The binder covers a mostly helical surface of an ArsR family transcriptional regulator from Halobacteriales, where hydrophobic side chains lie among polar and charged ones.

Target sequence: MADSEPGTEAWRKHASAFDRVQAVSQSLSTPRSASWIAAEASVSERTAREHLNRLVKMTVLLEFNNKGTKAYAADPIYQRFQVVRELLDEHDSDGLLDLKENLYAQIEAWQKEYEVNSPEGLREHATRIDNTERTTEIRRTAAEWDITEYRLDVVEDVIDNYVTYM

The starting design is a 63-residue minibinder that meets this surface with its second and third helices.

Starting sequence: MTRKELYSEGVRKLKEAIDEGNTEKAIELLRYVKRIAIELPGINKNKFYFFVYRAYRILFRRR

The two are predicted to dock like this:
């Protein structure tokens, strides 16, 4: 009997160079060089630059030029499109309402735990802590809270305009 | 032309490019419209996001 691998893992090992570059670059909130992206995507720098330039031209990525050095990051407007599409693909209107409630509950849990009202307040709280490991953890939580508020904003837009998006 | 006028003209040209099936021109116009919109105060954000959503859906359907 021939031994068969799970299709998901084999498929990931054979993802095209373009797909790998796109996946790495679209995960970036902080701009990174073509060299950095090439290493992360396991492609040559020339291949990475070729695909990154195409993705910028396709209006999927933003390109930055800092003192002659090009860097790339996800285009926030394209990212929002992807989030809206995924929400609509994965949820009906009732599912979106459930997601909204879960996001609110998480935010309320952070507000209660840290006795602050916002991610900014949480970062300010972190400046008073004399422990680098604890401060790093709190700043990570503040970043997660930023993401959660972003998702909530998009979810509310989709709920409020559900028929229009459909 | 003002930024508001450039935005309105860009949206009009983008709709035309989509109607003509000129995908490459439409993608270029979408990039242009997005860049103007970021710098344009007073734009209705919900209308902008909906317009961009529909444009991406149409243009990237063949991908």
């Amino acid at each position: 009997m021939a031994d068969s691998e799970p299709g998901t893992e084999a498929w990931r090992k054979h993802a095209s160079a373009f797909d790998r570059v796109q996946a790495v670059s679209q995960s970036l909130s902080t701009p990174r060089s073509a060299s950095w992206i090439a290493a992360e995507a396991s492609v040559s720098e020339r291949t990475a630059r070729e695909h990154l330039n195409r993705l910028v031209k396709m209006t999927v990525l933003l390109e930055f030029n800092n003192k002659g050095t090009k860097a790339y990051a996800a285009d926030p407007i394209y990212q929002r499109f992807q989030v809206v599409r995924e929400l609509l693909d994965e949820h009906d209107s009732d599912g979106l309402l459930d997601l909204k409630e879960n996001l609110y509950a998480q935010i309320e849990a952070w507000q209660k735990e840290y006795e602050v009202n916002s991610p900014e307040g949480l970062r300010e709280h972190a400046t008073r802590i004399d422990n680098t490991e604890r401060t790093t953890e709190i700043r990570r939580t503040a970043a997660e809270w930023d993401i959660t508020e972003y998702r909530l904003d998009v979810v509310e837009d989709v709920i409020d305009n559900y028929v229009t998006y459909m | 032309m003002t930024r508001k006028e450039l935005y309105s003209e860009g949206v009009r040209k983008l709709k035309e490019a989509i109607d003509e099936g000129n995908t490459e021109k439409a993608i270029e116009l979408l990039r242009y419209v997005k860049r103007i919109a970021i710098e344009l105060p007073g734009i209705n954000k919900n209308k902008f996001y909906f317009f961009v959503y529909r444009a991406y859906r149409i243009l990237f359907r063949r991908r």

Nothing here is measured in a laboratory: the structures and the effects on binding are all computed. Each step makes one or more mutations in the parent sequence, meaning the best binder so far.

## Step 1: position 30

Q: Binder Leu30, in helix 2, rests against target Thr59. Is the Leu30→Phe variant predicted to outperform the parent sequence at binding?

A: No, it is predicted to underperform badly and is dropped. It has no reliable placement on the target, perhaps because the ring is too bulky here.

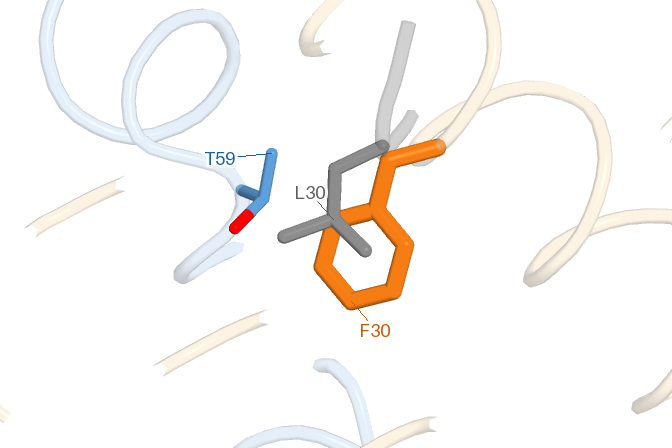
Leu30→Phe beside target Thr59, with the old side chain gray, the new one orange and the target's residues blue. Each close-up shows one of several predicted models, with close polar atoms joined by dashes; only those that persist from model to model count as bonds in the text.

## Step 2: position 31

Q: Binder Arg31, in helix 2, also leans on target Thr59. How is predicted binding affected by Arg31→Lys?

A: It isn't, really, so the parent sequence stays. Lysine only grazes target Val56, Lys57 and Thr59, suggesting that arginine's packing adds little.

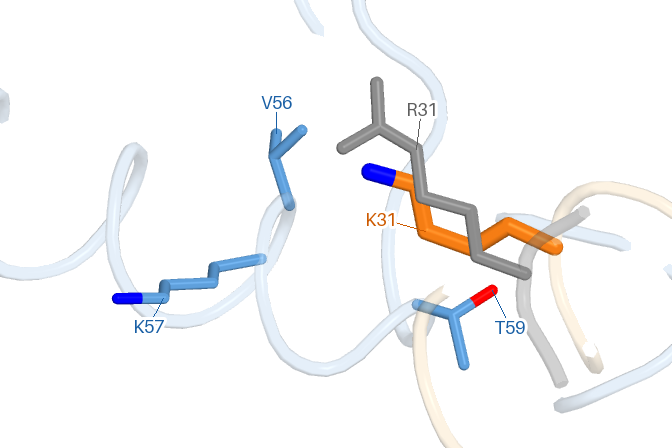
Arg31→Lys with target Val56, Lys57 and Thr59.

## Step 3: position 50

Q: Binder Phe50, in helix 3, lies against target Thr164 and Tyr165. How does the Phe50→Ile variant compare with the parent sequence?

A: It is predicted to bind far more tightly and becomes the parent sequence. Isoleucine keeps both contacts and adds target Asn161, while binder Arg54 now touches target Thr164 and hydrogen-bonds to its backbone. The smaller side chain probably lets the helices settle together.

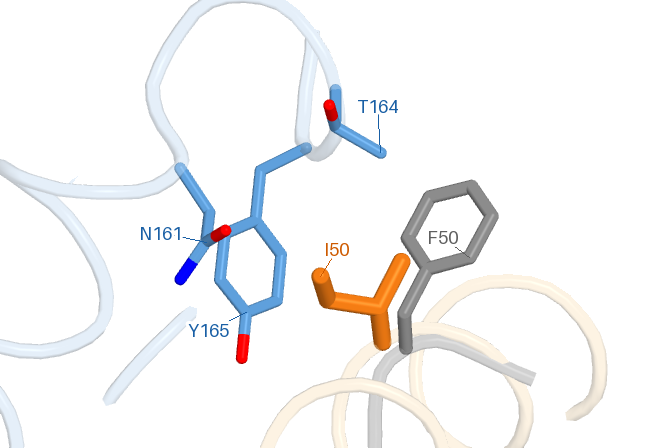
Phe50→Ile with target Asn161, Thr164 and Tyr165.

## Step 4: position 27

Q: Binder Ile27, in helix 2, touches target Met58. Does Ile27→Phe improve on the parent sequence?

A: No, the two are predicted to bind alike, and the mutation is left behind. Phenylalanine meets the same methionine, and binder Tyr56 trades packing against target Thr59 for a hydrogen bond. Either hydrophobic residue seems adequate.

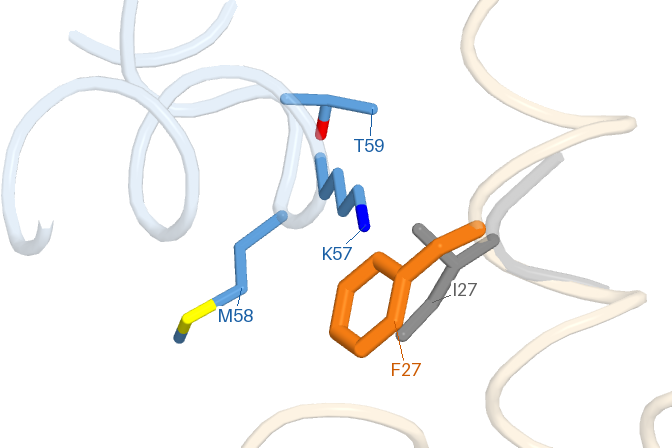
Ile27→Phe with target Lys57, Met58 and Thr59.

## Step 5: positions 34, 48 and 49

Q: Binder Lys34, in helix 2, hydrogen-bonds to target Thr59, forms a salt bridge with target Asp75 and touches target Ile77. In helix 3, binder Phe48 and Tyr49 meet target Ile77 and Arg80, respectively. How do Lys34→Phe, Phe48→Val and Tyr49→Glu affect predicted binding?

A: Very negatively, and they are discarded. No convincing complex emerges. Phenylalanine cannot replace lysine's polar bonds, and helix 3 loses aromatic packing, so any of the mutations could contribute.

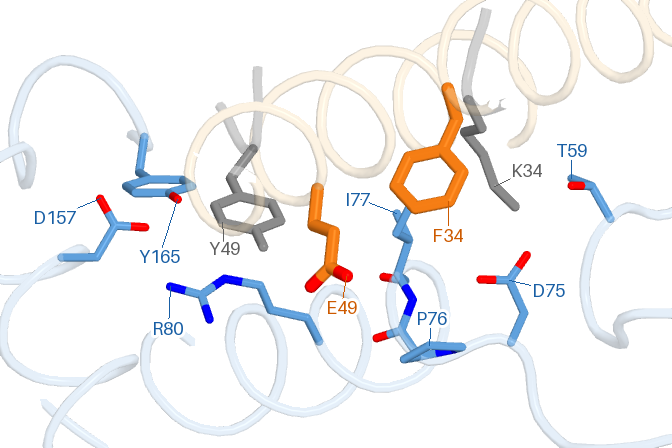
Lys34→Phe and Tyr49→Glu, laid onto the earlier pose, near target Thr59, Asp75, Ile77 and Arg80.

## Step 6: positions 23, 50 and 60

Q: Binder Thr23, in helix 2, has no steady target contact. In helix 3, binder Ile50 meets target Asn161, Thr164 and Tyr165, and binder Phe60 meets target Met58, Val60 and Tyr78. How does a variant with Thr23→Lys, Ile50→Phe and Phe60→Arg compare?

A: It is predicted to bind far more weakly and is rejected. Its position on the target is uncertain. Undoing step 3 and putting a charge into a hydrophobic patch are both plausible causes.

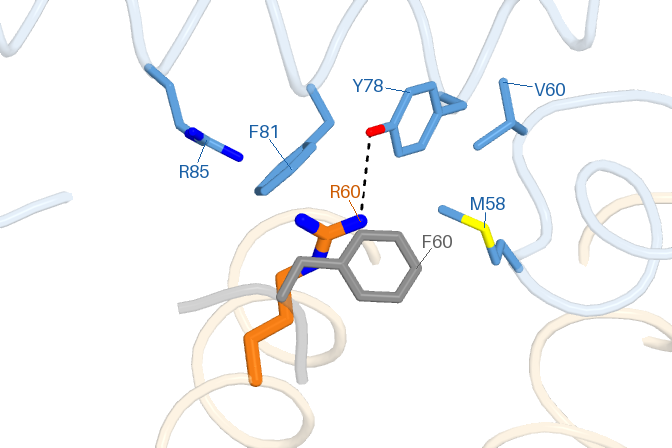
Phe60→Arg with target Met58, Val60 and Tyr78.

## Step 7: positions 27, 32 and 46

Q: Binder Ile27 touches target Met58, binder Tyr32 in helix 2 has no steady partner, and binder Asn46 in helix 3 brushes target Asp157 and Asn161. Does a variant with Ile27→Phe, Tyr32→Glu and Asn46→Arg outperform the parent sequence?

A: Yes, it is predicted to bind better and takes over. Binder Arg46 forms salt bridges with target Asp157 and Asp160, binder Phe27 stays on target Met58, and binder Glu32 makes no lasting contact. Around target Thr59, binder Leu30 loses its packing, binder Lys34 loses a hydrogen bond, and binder Tyr56 swaps packing for one. Charge pairing is a likely source of the gain, though this step does not isolate it.

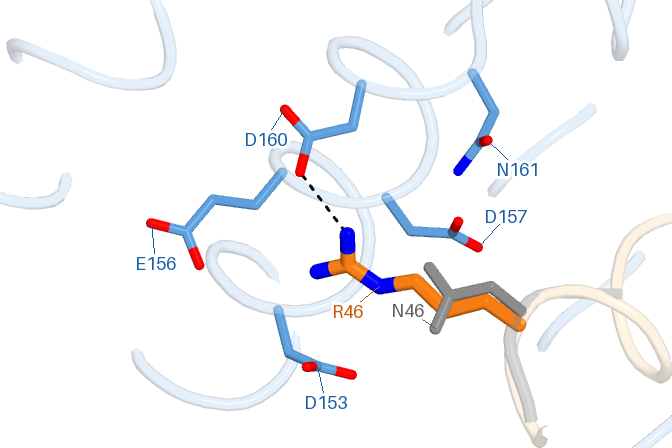
Asn46→Arg with target Asp157, Asp160 and Asn161.

## Step 8: position 60

Q: Binder Phe60 sits against target Met58, Val60 and Tyr78. How is predicted binding affected by Phe60→His?

A: Hardly at all, so phenylalanine stays. Histidine loses target Val60 but hydrogen-bonds to the backbone of target Met58, while binder Leu30 and Tyr56 regain packing against target Thr59. These changes may cancel out.

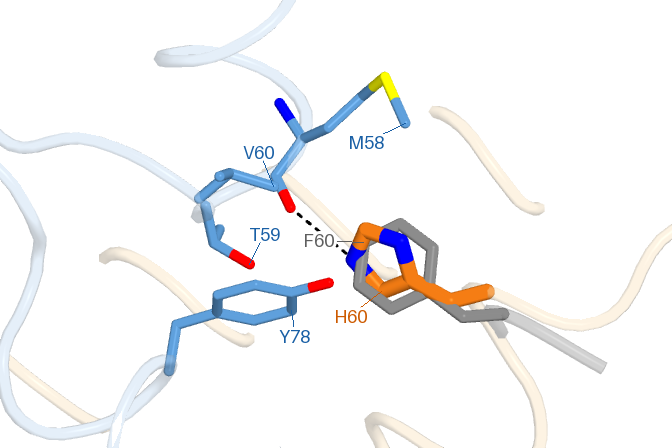
Phe60→His with target Met58, Thr59, Val60 and Tyr78.

## Step 9: positions 34, 38 and 56

Q: Binder Lys34 bonds to target Thr59 and Asp75. Binder Tyr56, in helix 3, hydrogen-bonds to target Thr59 and meets target Tyr78 and Phe81. Both touch target Ile77, as does binder Ile38 in helix 2. How does the design fare with Lys34→Leu, Ile38→Val and Tyr56→Leu?

A: It is predicted to bind much more weakly and is dropped. Binder Leu34 only skims target Thr59, binder Val38 has no steady contact, and binder Leu56 keeps just target Phe81. The binder shifts and its Arg46 salt bridges break, suggesting that the replaced residues together hold it in register.

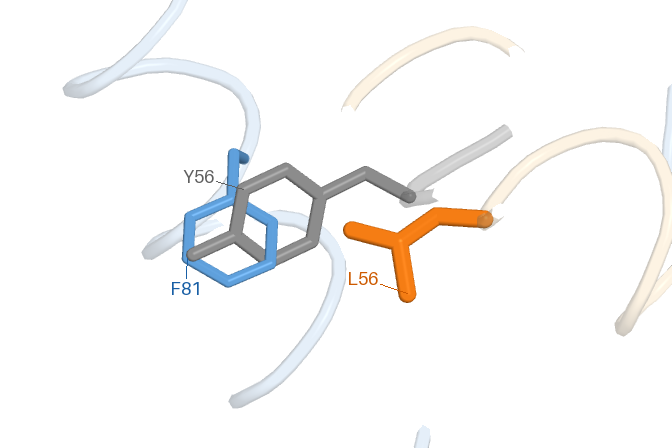
Tyr56→Leu with target Phe81, the old binder laid onto the new pose.

## Step 10: positions 34, 46 and 57

Q: Binder Lys34 engages target Thr59, Asp75 and Ile77, binder Arg46 pairs with target Asp157 and Asp160, and binder Arg57 in helix 3 lies on target Phe81. Do Lys34→Pro, Arg46→Asn and Arg57→Met improve on the parent sequence?

A: No, predicted binding is far worse, and none is kept. Binder Met57 reaches target Phe81 and Arg85, but binder Pro34 retains only target Ile77 and the salt bridges vanish. Binder Ile38 and Phe48 leave target Ile77, and binder Tyr56 loses its backbone bond to target Thr59. Proline may also distort helix 2.

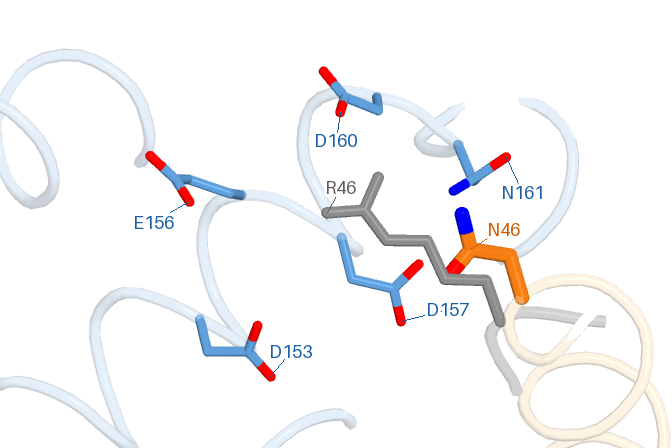
Arg46→Asn with target Asp157, Asp160 and Asn161.

## Step 11: position 27

Q: Binder Phe27 rests on target Met58. How does Phe27→Leu affect predicted binding?

A: It makes no real difference, and phenylalanine remains. Leucine keeps the contact, so a ring appears unnecessary.

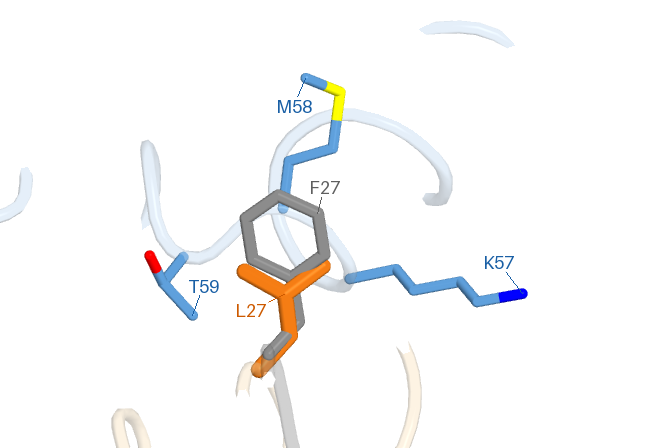
Phe27→Leu with target Lys57, Met58 and Thr59.

## Step 12: positions 27, 46 and 54

Q: Binder Phe27 touches target Met58, binder Arg46 pairs with target Asp157 and Asp160, and binder Arg54 in helix 3 bonds to the backbone of target Thr164. How does a variant with Phe27→Ile, Arg46→Asn and Arg54→Tyr compare?

A: It is predicted to bind much as the parent sequence does and is not adopted. The Arg46 salt bridges go, but binder Tyr54 hydrogen-bonds to the backbone of target Thr164, Tyr165 and Met166. Binder Ile27 keeps target Met58, and binder Leu30 and Lys34 gain contacts with target Thr59. The gains may offset the lost charge pairing.

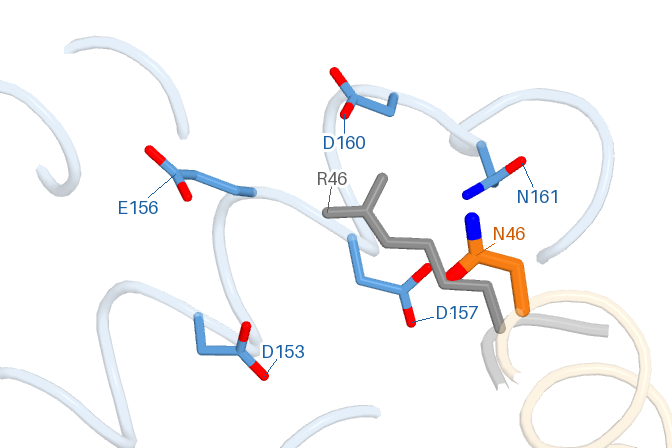
Arg46→Asn near target Asp157, Asp160 and Asn161.

## Step 13: position 62

Q: Binder Arg62, at the end of helix 3, has no steady target contact. Does the Arg62→Lys variant outperform the parent sequence?

A: No, they are predicted to perform alike, and arginine stays. Lysine also finds no partner, which probably explains the tie.

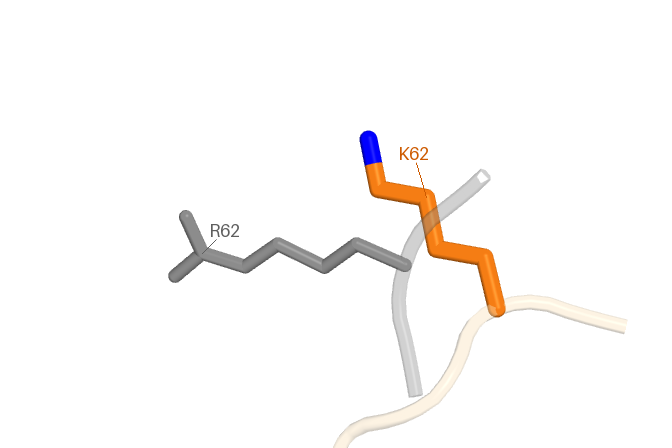
Arg62→Lys, the old binder laid onto the new pose, with no target residue close enough to draw.

## Step 14: position 62

Q: How is predicted binding affected when the same unengaged binder residue undergoes Arg62→Tyr?

A: It is essentially unchanged, so the parent sequence stands. Tyrosine reaches target Phe81 and Arg85, but these added contacts apparently bring no net benefit.

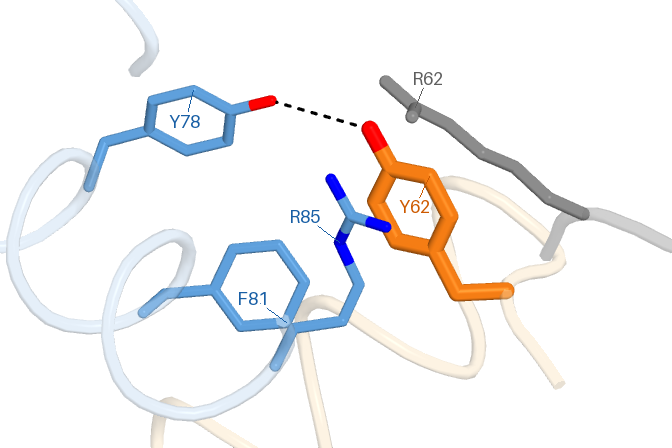
Arg62→Tyr with target Tyr78, Phe81 and Arg85.

## Step 15: positions 27, 46 and 57

Q: Binder Phe27 and Arg57 lie on target Met58 and Phe81, respectively, and binder Arg46 pairs with target Asp157 and Asp160. How does the design fare with Phe27→Asp, Arg46→Val and Arg57→Met?

A: It is expected to bind far more weakly and is discarded. No dependable binding arrangement is found. Aspartate likely suits the methionine poorly and valine cannot form salt bridges, but their effects cannot be separated here.

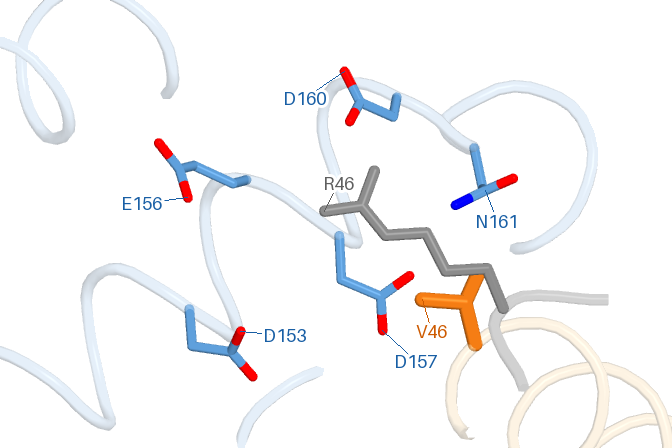
Arg46→Val with target Asp157, Asp160 and Asn161.

## Step 16: position 38

Q: Binder Ile38 touches target Ile77. Does Ile38→Asn improve on the parent sequence?

A: No, predicted binding is about equal, and isoleucine stays. Asparagine loses the contact, which suggests that it is dispensable.

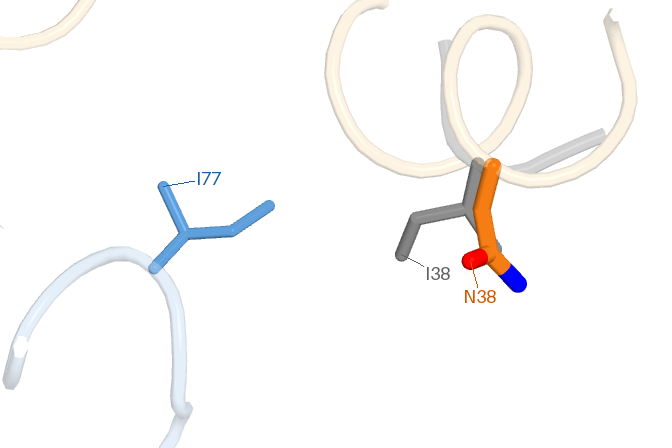
Ile38→Asn with target Ile77.

## Step 17: positions 11, 31 and 36

Q: Binder Val11 in helix 1 and Ile36 in helix 2 have no steady target contacts, while binder Arg31 leans on target Thr59. How do Val11→Lys, Arg31→Lys and Ile36→Leu affect predicted binding?

A: Positively, and this variant becomes the parent sequence. Binder Lys31 still meets target Thr59, and the other two stay off the interface. The contacts do not explain the gain, and Arg31→Lys alone is neutral in step 2.

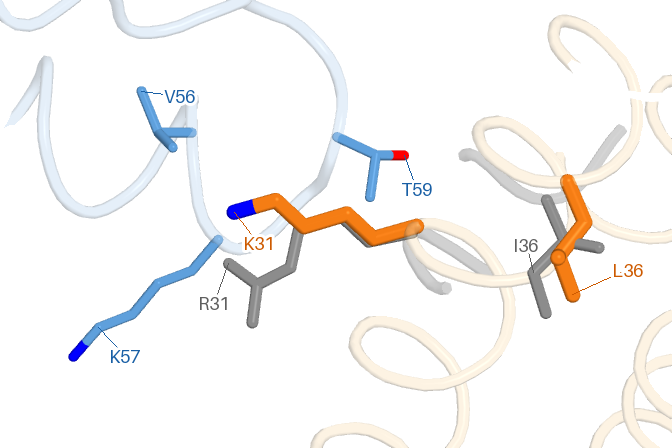
Arg31→Lys and Ile36→Leu with target Val56, Lys57 and Thr59.

## Step 18: positions 30, 53 and 60

Q: Binder Leu30 grazes target Thr59. Binder Tyr53, in helix 3, nestles among target Phe81, Val84, Arg85, Leu88 and Tyr165, and binder Phe60 meets target Met58, Val60 and Tyr78. How does a variant with Leu30→Ile, Tyr53→Ser and Phe60→Tyr compare?

A: It is predicted to bind more weakly and is not kept. Binder Ser53 retains only target Tyr165. Binder Ile30 meets target Thr59 as binder Lys31 leaves it, binder Tyr60 trades target Val60 for a backbone bond to target Met58, and binder Arg57 bonds to the backbone of target Tyr165 and Met166. Losing the ring at position 53 may outweigh these additions.

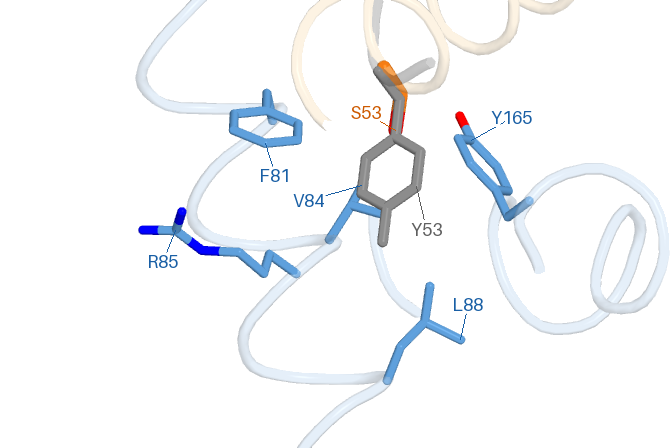
Tyr53→Ser with target Phe81, Val84, Arg85, Leu88 and Tyr165.

## The resulting design

The best design comes from step 17 and is predicted to bind far better than the start, with a confidently modelled interface. It carries Val11→Lys, Ile27→Phe, Arg31→Lys, Tyr32→Glu, Ile36→Leu, Asn46→Arg and Phe50→Ile.

Final sequence: MTRKELYSEGKRKLKEAIDEGNTEKAFELLKEVKRLAIELPGINKRKFYIFVYRAYRILFRRR

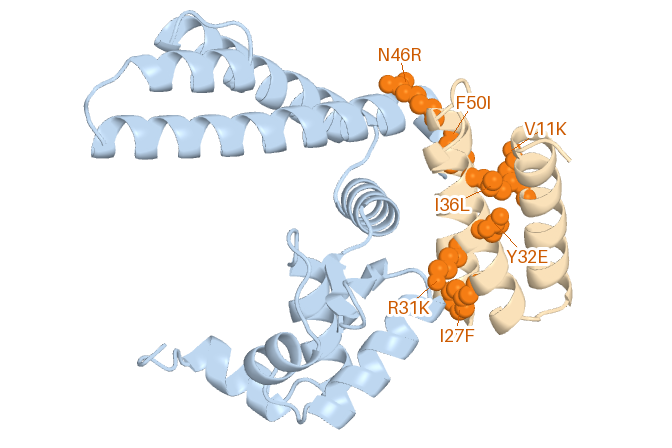
The final complex, with the target pale blue, the binder pale orange and side chains that differ from the start as orange spheres.

## What this target wants

The predictions most clearly favor isoleucine over phenylalanine at binder position 50, facing target Asn161, Thr164 and Tyr165. On the less direct evidence of combined mutations, they favor binder Lys34 and Tyr56 for polar bonds around target Thr59 and Asp75, and a large aromatic at binder position 53. They also favor binder Arg46 opposite target Asp157 and Asp160, although backbone bonds from binder Tyr54 may substitute.

Binder position 27 accepts isoleucine, leucine or phenylalanine, position 60 accepts phenylalanine or histidine, and positions 38 and 62 appear tolerant. The predictions disfavor phenylalanine at binder position 30, along with combinations that remove Lys34, shrink the aromatics at 48, 49, 53 or 56, or place a charge at 27 or 60 beside target Met58.